# Side-chain changes in a minibinder against ribosomal protein uL18

This site on large ribosomal subunit protein uL18 from Blochmanniella pennsylvanica poses a mixed chemical problem. Two helices end in loops where isoleucines lie among glycines, polar side chains and exposed backbone. A binder has to cover the nonpolar surface while finding partners for the polar groups it shields from water.

Target sequence: MNKKDARIKRAVKTRKKLYKLDAIRLVIHRTCRHIYAQIIAKDNSNVLVAASTTEKLISSQLTTTSNKKAAAIVGKIIAERAIKKGIINVSFDRSGFKYHGRVKMLADRARQTGLSF

Starting sequence of the 72-residue binder: SEAMRLKEELLRKLRASLELIKSKGAEGSRYYKAVKLMEKVIEEEDRSAEYYKNFMRQHGRFMRKFRDDINQ

Predicted structure:
């Protein structure tokens, strides 16, 4: 990699990091029993949108609140609520969880519903 | 009013996007369903001009991603 290519690559990486720091974030968390999603303002001061399997509206549709089906429903609901507030483009923050299983299912359904990340 | 003008402009853009997505053989795809939801959300009530300006910007980014995806 020559010096020009290395400089360009560093500039792209820095710009992506800065955009991520300014972005509205979709944050997920899961426990043994529940799955939570929040959309957080870029200054971390406010939760703009939330959905979780602890809500009666969501849990009443489910036999189990911690499986892939539950994750998909949370993903759909968080996306719908976000779009109603005019939020379409977010950064995905998996909070250290691996991108597979329930986390992947939530993310896939959220994108399928209309969130862009 | 500016808000109503922007709402009508946004609805026109959303409807054009639906036709574009359909023309690419993506009827029933996640992109079509997503933009259909956007159209429904905008139709449901009147909002501020700032809301519509932001929504148009966000929708533009969404459609750019759609076009990038179908060019792969």
């Amino acid at each position: 990699m020559n010096k020009k290519d290395a400089r360009i690559k560093r500039a792209v990486k820095t710009r992506k990091k800065l955009y991520k720091l300014d972005a509205i974030r979709l944050v997920i968390h899961r426990t043994c029993r529940h799955i939570y999603a929040q959309i957080i303002a870029k200054d971390n001061s406010n939760v703009l949108v939330a959905a979780s399997t602890t809500e009666k509206l969501i849990s009443s549709q489910l036999t189990t609140t911690s499986n892939k089906k539950a994750a998909a429903i949370v993903g759909k609901i968080i996306a719908e609520r976000a779009i109603k507030k005019g939020i379409i483009n977010v950064s995905f923050d998996r909070s250290g969880f691996k991108y597979h299983g329930r986390v992947k299912m939530l993310a896939d359904r959220a994108r399928q519903t209309g969130l862009s990340f | 009013s500016e808000a109503m003008r922007l709402k009508e402009e946004l609805l026109r853009k959303l409807r054009a996007s639906l036709e574009l997505i359909k023309s690419k053989g993506a009827e029933g795809s996640r992109y079509y369903k997503a933009v259909k939801l956007m159209e429904k959300v905008i139709e449901e009530e009147d909002r501020s001009a700032e809301y519509y300006k932001n929504f148009m910007r966000q929708h533009g980014r969404f459609m750019r991603k759609f076009r990038d995806d179908i060019n792969q």

All structures and binding effects described here are computed estimates, which only experiments could confirm.

At the start, the binder's second helix lays Leu37, Met38 and Val41 across a target patch formed by Glu80, Ile83, Lys84 and Ile88, while binder Arg30 and Ala34 meet target Gln112 and Gly114. From its third helix, Tyr51, Asn54, Phe55, Gln58, Arg61 and Phe62 follow the target from Lys84 to Asn89 and across to Ser116. Each variant is compared with the parent sequence, meaning the highest-ranked design up to that point.

1. Changing arginine 64 to glutamine and lysine 65 to glutamate, both in the binder's third helix, is predicted to strengthen binding greatly. Arg64 has no lasting partner, and Lys65 only grazes target Ser116 and Phe117. In the variant, Gln64 rests against target Arg15 and Glu65 hydrogen-bonds to Ser116. Binder Gln58 also gains contacts with target Gly86 and Ile87, and binder Arg61 with target Tyr19. Shedding positive charge may help near a target arginine, although the effects of the two changes cannot be separated. Both enter the parent sequence.

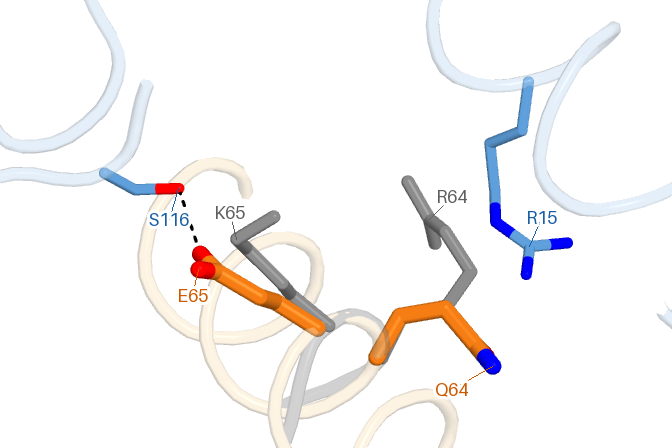
Arginine 64 to glutamine and lysine 65 to glutamate, with old side chains in gray, new ones in orange, and target Arg15 and Ser116 in blue. Here and below, any dashes link polar atoms that lie close in one sampled model; the text counts only contacts that most of the models share.

2. Lysine 33 to arginine, in the second helix, ranks lower. Lys33 makes no persistent contact, and the arginine merely brushes target Gln112, while binder Gln58 loses its packing against target Asn89. The larger side chain seems to gain too little to offset a disturbance elsewhere, though the contacts do not show how the two are linked. Lys33 stays.

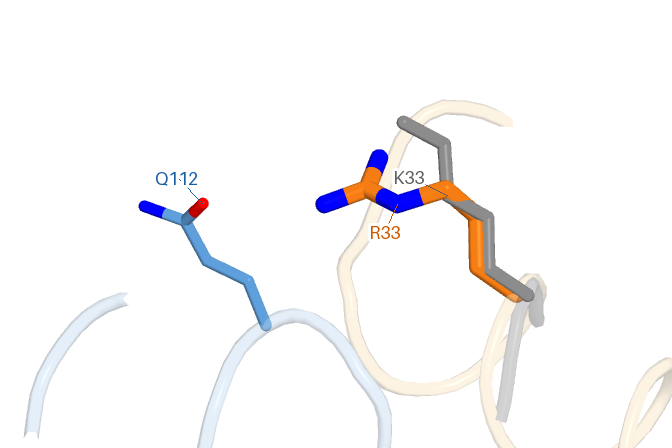
Lysine 33 to arginine, beside target Gln112.

3. Glutamate 65 to histidine is computed to be strongly unfavorable. Histidine keeps the hydrogen bond to target Ser116 and adds contact with target Tyr19. Further along the helix, however, binder Gln58 loses its hydrogen bond to the backbone of target Gly86 and its packing against Ile87. Accommodating the ring may pull the helix out of register with that loop, so a local gain can come at a distant cost. The parent sequence keeps Glu65.

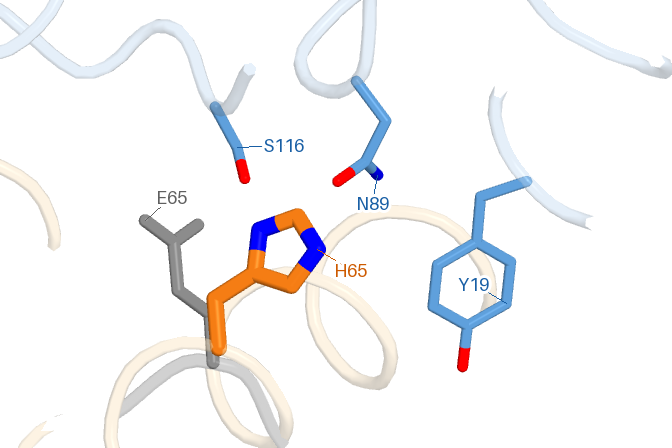
Glutamate 65 to histidine, with target Tyr19, Asn89 and Ser116.

4. With a change of alanine 34 to glycine in the second helix, the design ranks higher. Ala34 sits against target Gly114, whereas glycine only skims Thr113 and Gly114. In exchange, binder Leu37 reaches target Thr113, and binder Phe62 settles against target Gly114 and Ser116. Glycine usually costs a helix some stability, but removing the methyl group here plausibly lets larger side chains move closer to the target. Gly34 is carried forward.

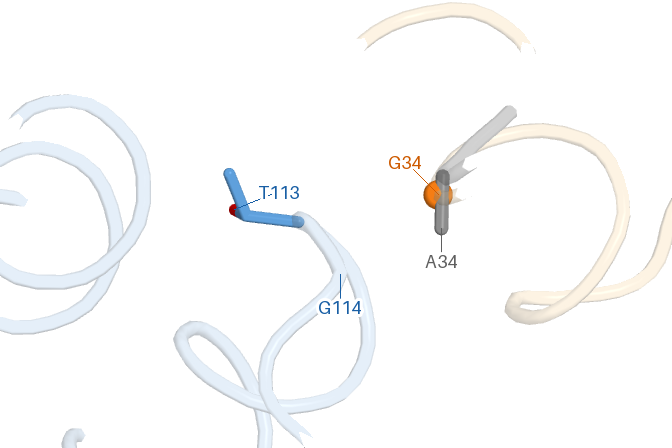
Alanine 34 to glycine, opposite target Thr113 and Gly114.

5. Arginine 30 to aspartate together with glutamine 58 to isoleucine is predicted to weaken binding sharply. In the parent sequence, Arg30 lies along target Arg111 and Gln112, and Gln58 hydrogen-bonds to the backbone of target Gly86, Ile88 and Asn89. The variant cannot be placed reliably on the target, so its contacts are unknown. Aspartate lacks arginine's reach and an isoleucine side chain cannot form hydrogen bonds, so either change could be responsible. Neither is kept.

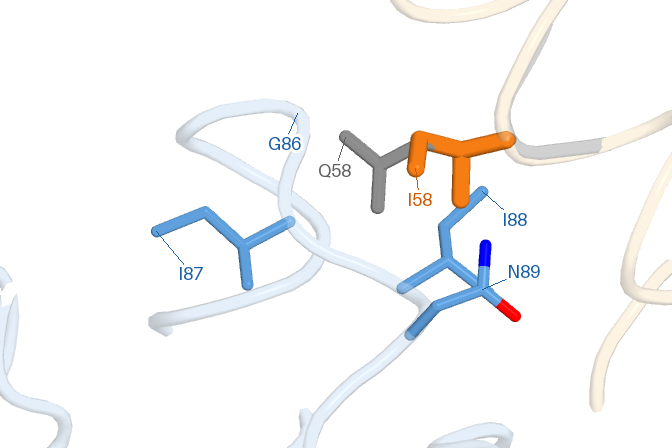
Glutamine 58 to isoleucine, overlaid beside target Gly86, Ile87, Ile88 and Asn89.

6. Lysine 33 to arginine, now next to Gly34, leaves the ranking essentially unchanged. The lysine lightly touches target Gln112 and Thr113, and arginine turns this into a hydrogen bond to the Gln112 backbone. At the rim of an interface, such a bond may do little more than replace one to water. The difference from variant 2 suggests that the effect of a change depends on its neighbors. The parent sequence is retained.

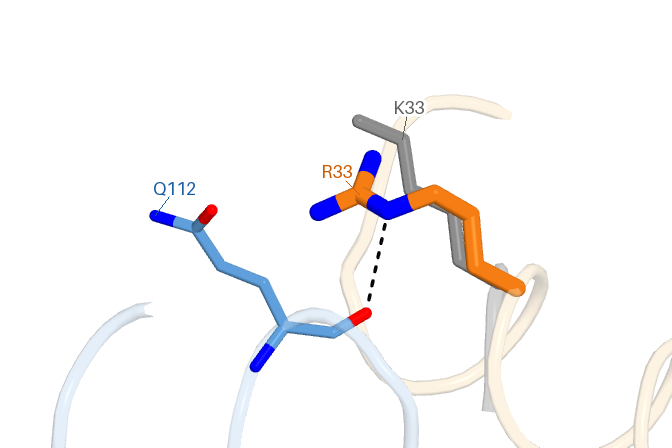
Lysine 33 to arginine, shown with target Gln112.

7. Pairing glutamine 58 to glutamate with glutamate 65 to lysine is computed to be favorable. Glu58 keeps the hydrogen bonds to the backbone of target Ile88 and Asn89, gives up Gly86 and Ile87, and gains packing and a further hydrogen bond with Asn89. A carboxylate is a good acceptor for amide NH groups, which may suit this loop. Binder Arg47, in a loop, also bonds to the backbone of target Lys84. Meanwhile, the restored Lys65 loses the bond to target Ser116, and binder Arg61, Gln64 and Asp68 part from target Tyr19, Arg15 and Val12, respectively. The central gains appear to outweigh these outer losses, but neither change can take sole credit. Both pass into the parent sequence.

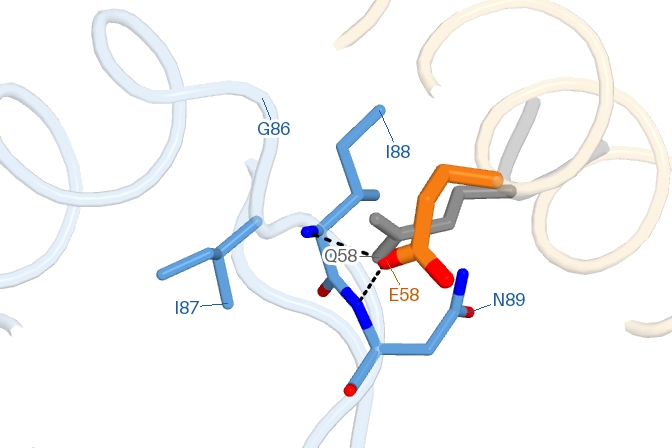
Glutamine 58 to glutamate, facing target Gly86, Ile87, Ile88 and Asn89.

8. Glutamate 58 to isoleucine ranks far lower. Glu58 is hydrogen-bonded to target Ile88 and Asn89, and with isoleucine no dependable bound arrangement emerges. Because this change comes alone, it shows that isoleucine here is enough for a large predicted loss. A branched hydrocarbon would probably leave the loop's polar groups without partners, despite the target isoleucines nearby. Glu58 remains.

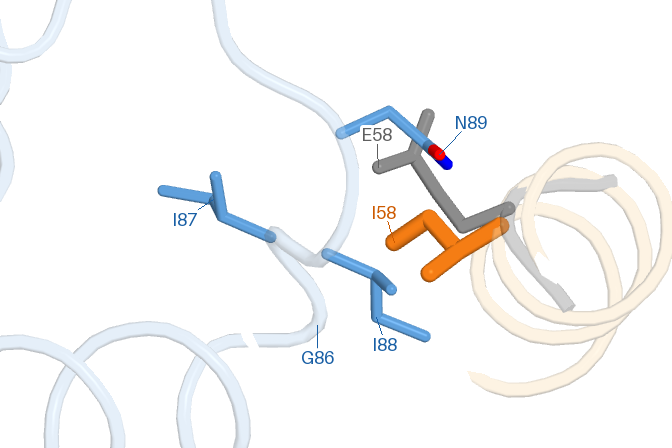
Glutamate 58 to isoleucine, overlaid next to target Gly86, Ile87, Ile88 and Asn89.

9. Changing arginine 30 to valine and tyrosine 51 to tryptophan is predicted to weaken binding substantially. Val30 still meets target Arg111 and Gln112, and Trp51 still covers target Lys85 and Gly86, but the tyrosine's hydrogen bond to the Lys84 backbone is gone. A new salt bridge from binder Glu44 to target Lys84 does not rescue the variant. The bulkier ring may fit poorly, or valine may be a poor substitute in the helix; the contacts do not settle which. Both changes are dropped.

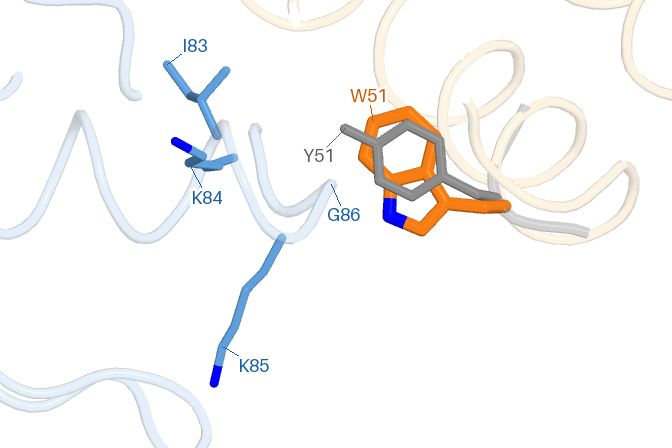
Tyrosine 51 to tryptophan, with target Ile83, Lys84, Lys85 and Gly86.

10. Phenylalanine 62 to tyrosine, in the third helix, is computed to be roughly neutral. Either ring lies against target Ile88 and Ser116, suggesting that the shared aromatic surface does the work. The outer contacts of binder Arg61, Gln64 and Asp68 return, while binder Arg30 and Glu58 lose packing against target Gln112 and Asn89, respectively. These shifts may cancel out, and Phe62 stays.

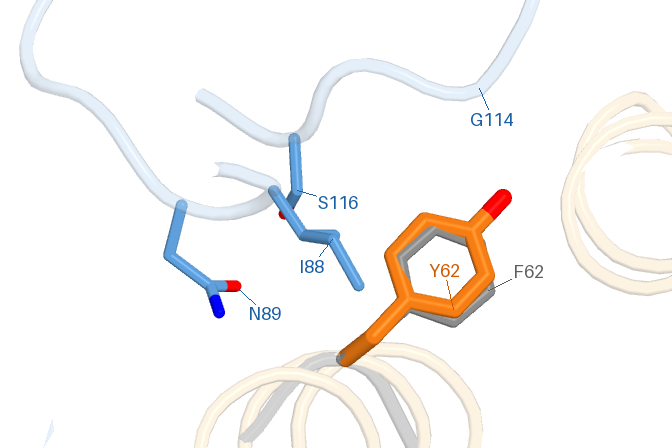
Phenylalanine 62 to tyrosine, among target Ile88, Asn89, Gly114 and Ser116.

11. The variant combining valine 41 to asparagine with arginine 61 to lysine ranks lower. Val41, in the second helix, fits against target Ile83 and Lys84, and asparagine trades that packing for a hydrogen bond to the Ile83 backbone. Lys61 touches target Asn89 just as the arginine does. The loss of nonpolar contact at position 41 is therefore the likelier cause, although it is not tested alone. Neither change is adopted.

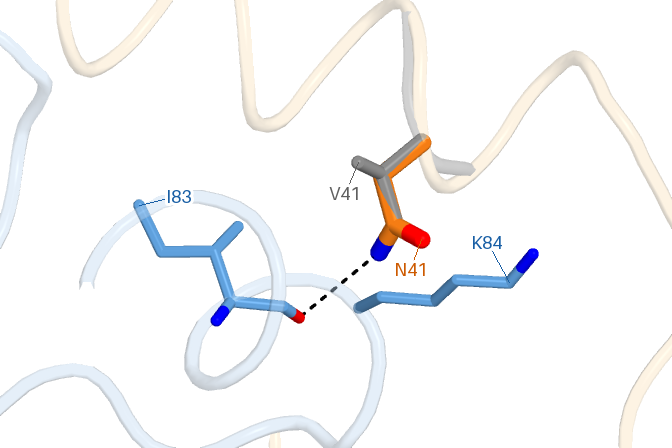
Valine 41 to asparagine, near target Ile83 and Lys84.

12. Tyrosine 51 to phenylalanine makes little difference to predicted binding. Removing the hydroxyl removes the hydrogen bond to the backbone of target Lys84, but the ring stays over Lys85 and Gly86. Binder Arg30 also leaves target Arg111 and Gln112. The bond thus looks dispensable, and its loss alone is unlikely to explain variant 9. The parent sequence keeps Tyr51.

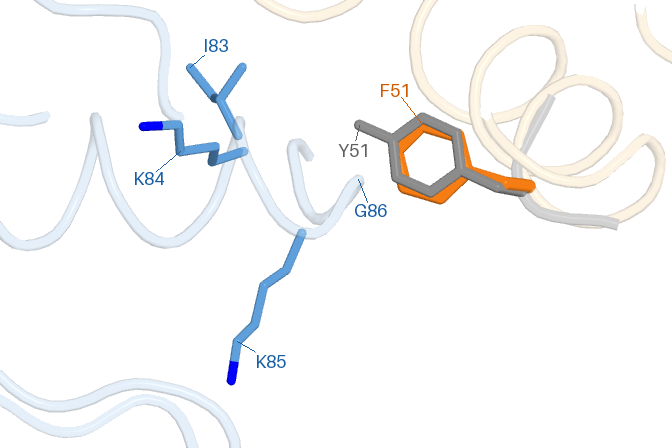
Tyrosine 51 to phenylalanine, alongside target Ile83, Lys84, Lys85 and Gly86.

13. Arginine 30 to tyrosine and leucine 37 to threonine, both in the second helix, are together computed to be highly unfavorable. The binder shifts on the target. Position 30 leaves target Arg111 and Gln112 for glancing contact with Leu18 and Lys20, and position 37 moves from target Glu80 and Ile83 to Ile88. Binder Arg47 loses its bond to target Lys84, and binder Glu58 its packing against target Asn89. The small, polar threonine may fail to fill leucine's place, or the tyrosine may displace the helix. Both are discarded.

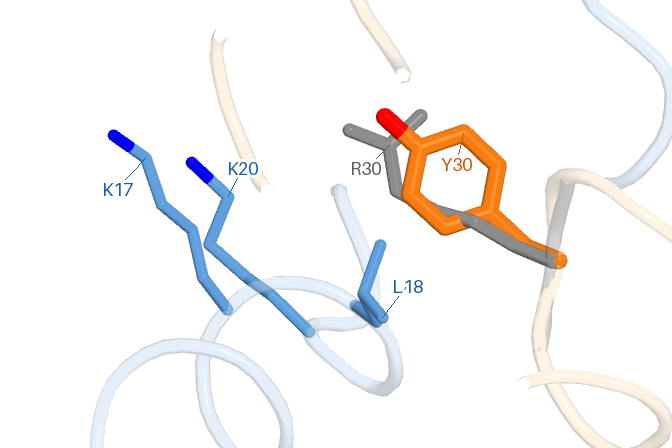
Arginine 30 to tyrosine, overlaid with target Lys17, Leu18 and Lys20 in view.

14. For phenylalanine 55 to asparagine with glutamate 58 to methionine, the prediction is much weaker binding. In the parent sequence, Phe55 covers target Gly86 and Ile88, and Glu58 bonds to the same loop one helical turn later. The variant's placement is too uncertain to assign contacts. Removing an aromatic face and a carboxylate at once presumably undermines both the nonpolar and the polar hold on this loop. The parent sequence stands.

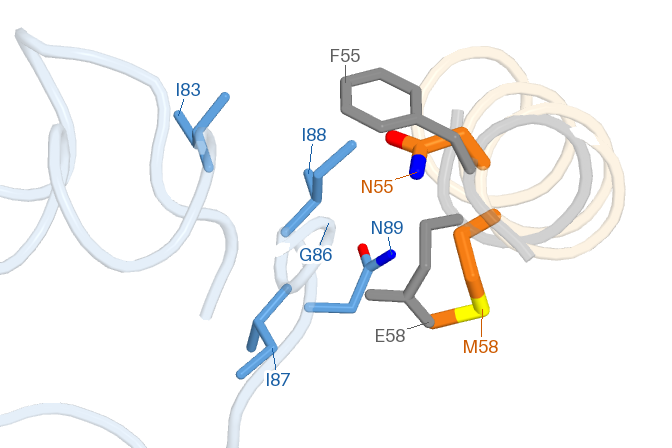
Phenylalanine 55 to asparagine and glutamate 58 to methionine, overlaid near target Ile83 and Gly86 through Asn89.

15. Glycine 34 to asparagine plus tyrosine 51 to aspartate ranks much lower. No trustworthy complex is obtained, so any explanation rests on the parent sequence. Asparagine may crowd target Thr113 and Gly114, in keeping with the preference for glycine over alanine. Aspartate removes the ring that covers target Lys85 and Gly86 and could put a negative charge near backbone oxygens. The share of each is unknown, and neither is carried forward.

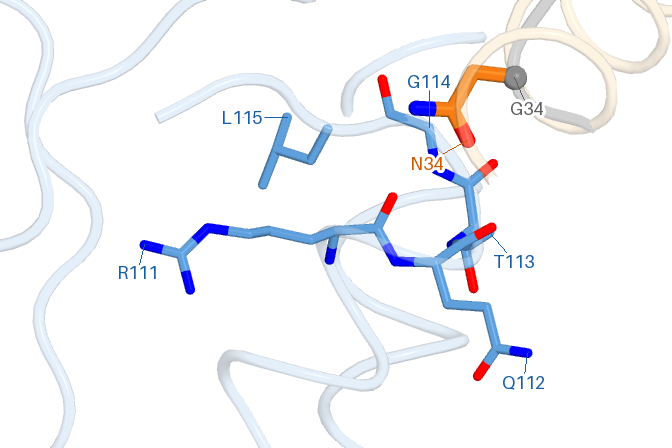
Glycine 34 to asparagine, overlaid beside target Arg111 through Leu115.

16. Lysine 33 to arginine, this time in the parent sequence carrying Glu58 and Lys65, ranks about the same. Arginine again replaces faint contact with target Gln112 and Thr113 by a hydrogen bond to the Gln112 backbone, while binder Arg47 loses its bond to target Lys84. With no net benefit computed, Lys33 is kept.

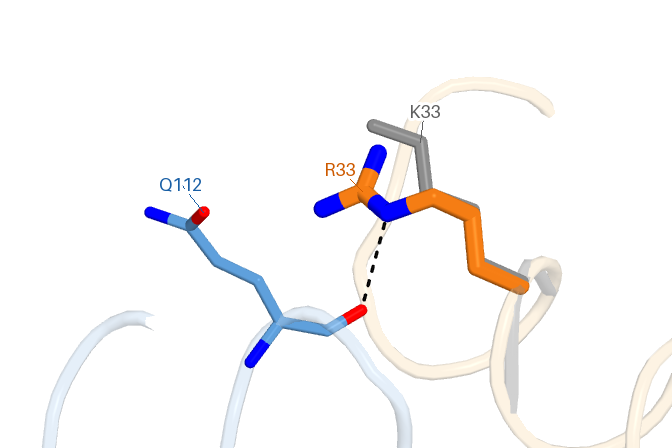
Lysine 33 to arginine, overlaid near target Gln112.

17. Lysine 33 to serine is predicted to leave binding much as it is. Serine also bonds to the backbone of target Gln112, which the lysine only brushes. Since a short neutral side chain does about as well as long positive ones, neither length nor charge seems important here when position 34 is glycine. The parent sequence is unchanged.

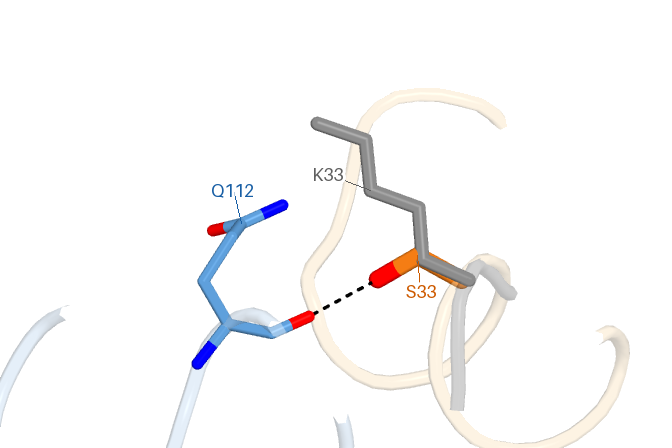
Lysine 33 to serine, next to target Gln112.

The best design overall is variant 7, which ranks far above the start and has a confidently predicted interface. Its net changes are alanine 34 to glycine, glutamine 58 to glutamate and arginine 64 to glutamine, with position 65 back at lysine.

Final sequence: SEAMRLKEELLRKLRASLELIKSKGAEGSRYYKGVKLMEKVIEEEDRSAEYYKNFMREHGRFMQKFRDDINQ

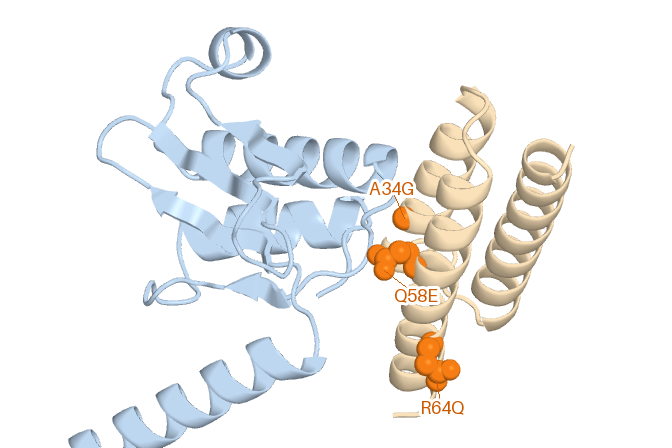
The whole final complex, with the target in pale blue, the binder in pale orange and the side chains that differ from the start as orange spheres.

Against this target, the predictions favor a binder that both covers and hydrogen-bonds to the loop from Gly86 to Asn89. The clearest preference is for a polar side chain at binder position 58 that can engage the loop's backbone: glutamate in the best design, with glutamine also serving. Around it, the modelled interface rests on nonpolar Leu37, Met38 and Val41 over target Ile83 and Ile88, and on aromatic rings at binder positions 51, 55 and 62. Phenylalanine and tyrosine do about equally well at 51 and 62. The evidence for positions 37, 41 and 55 comes from paired changes, while Met38 and the backbone-bonding Arg47 and Asn54 are supported by contacts alone.

The predictions also favor glycine at binder position 34, opposite target Gly114. Arg30 is the cautious choice, since every variant replacing it ranks far lower, though always with a second change. Position 33 offers little to gain, even with an added hydrogen bond. The changes to avoid are isoleucine at 58, histidine at 65 and, less certainly, a larger side chain at 34, tryptophan at 51, or small polar residues in place of the central nonpolar and aromatic ones.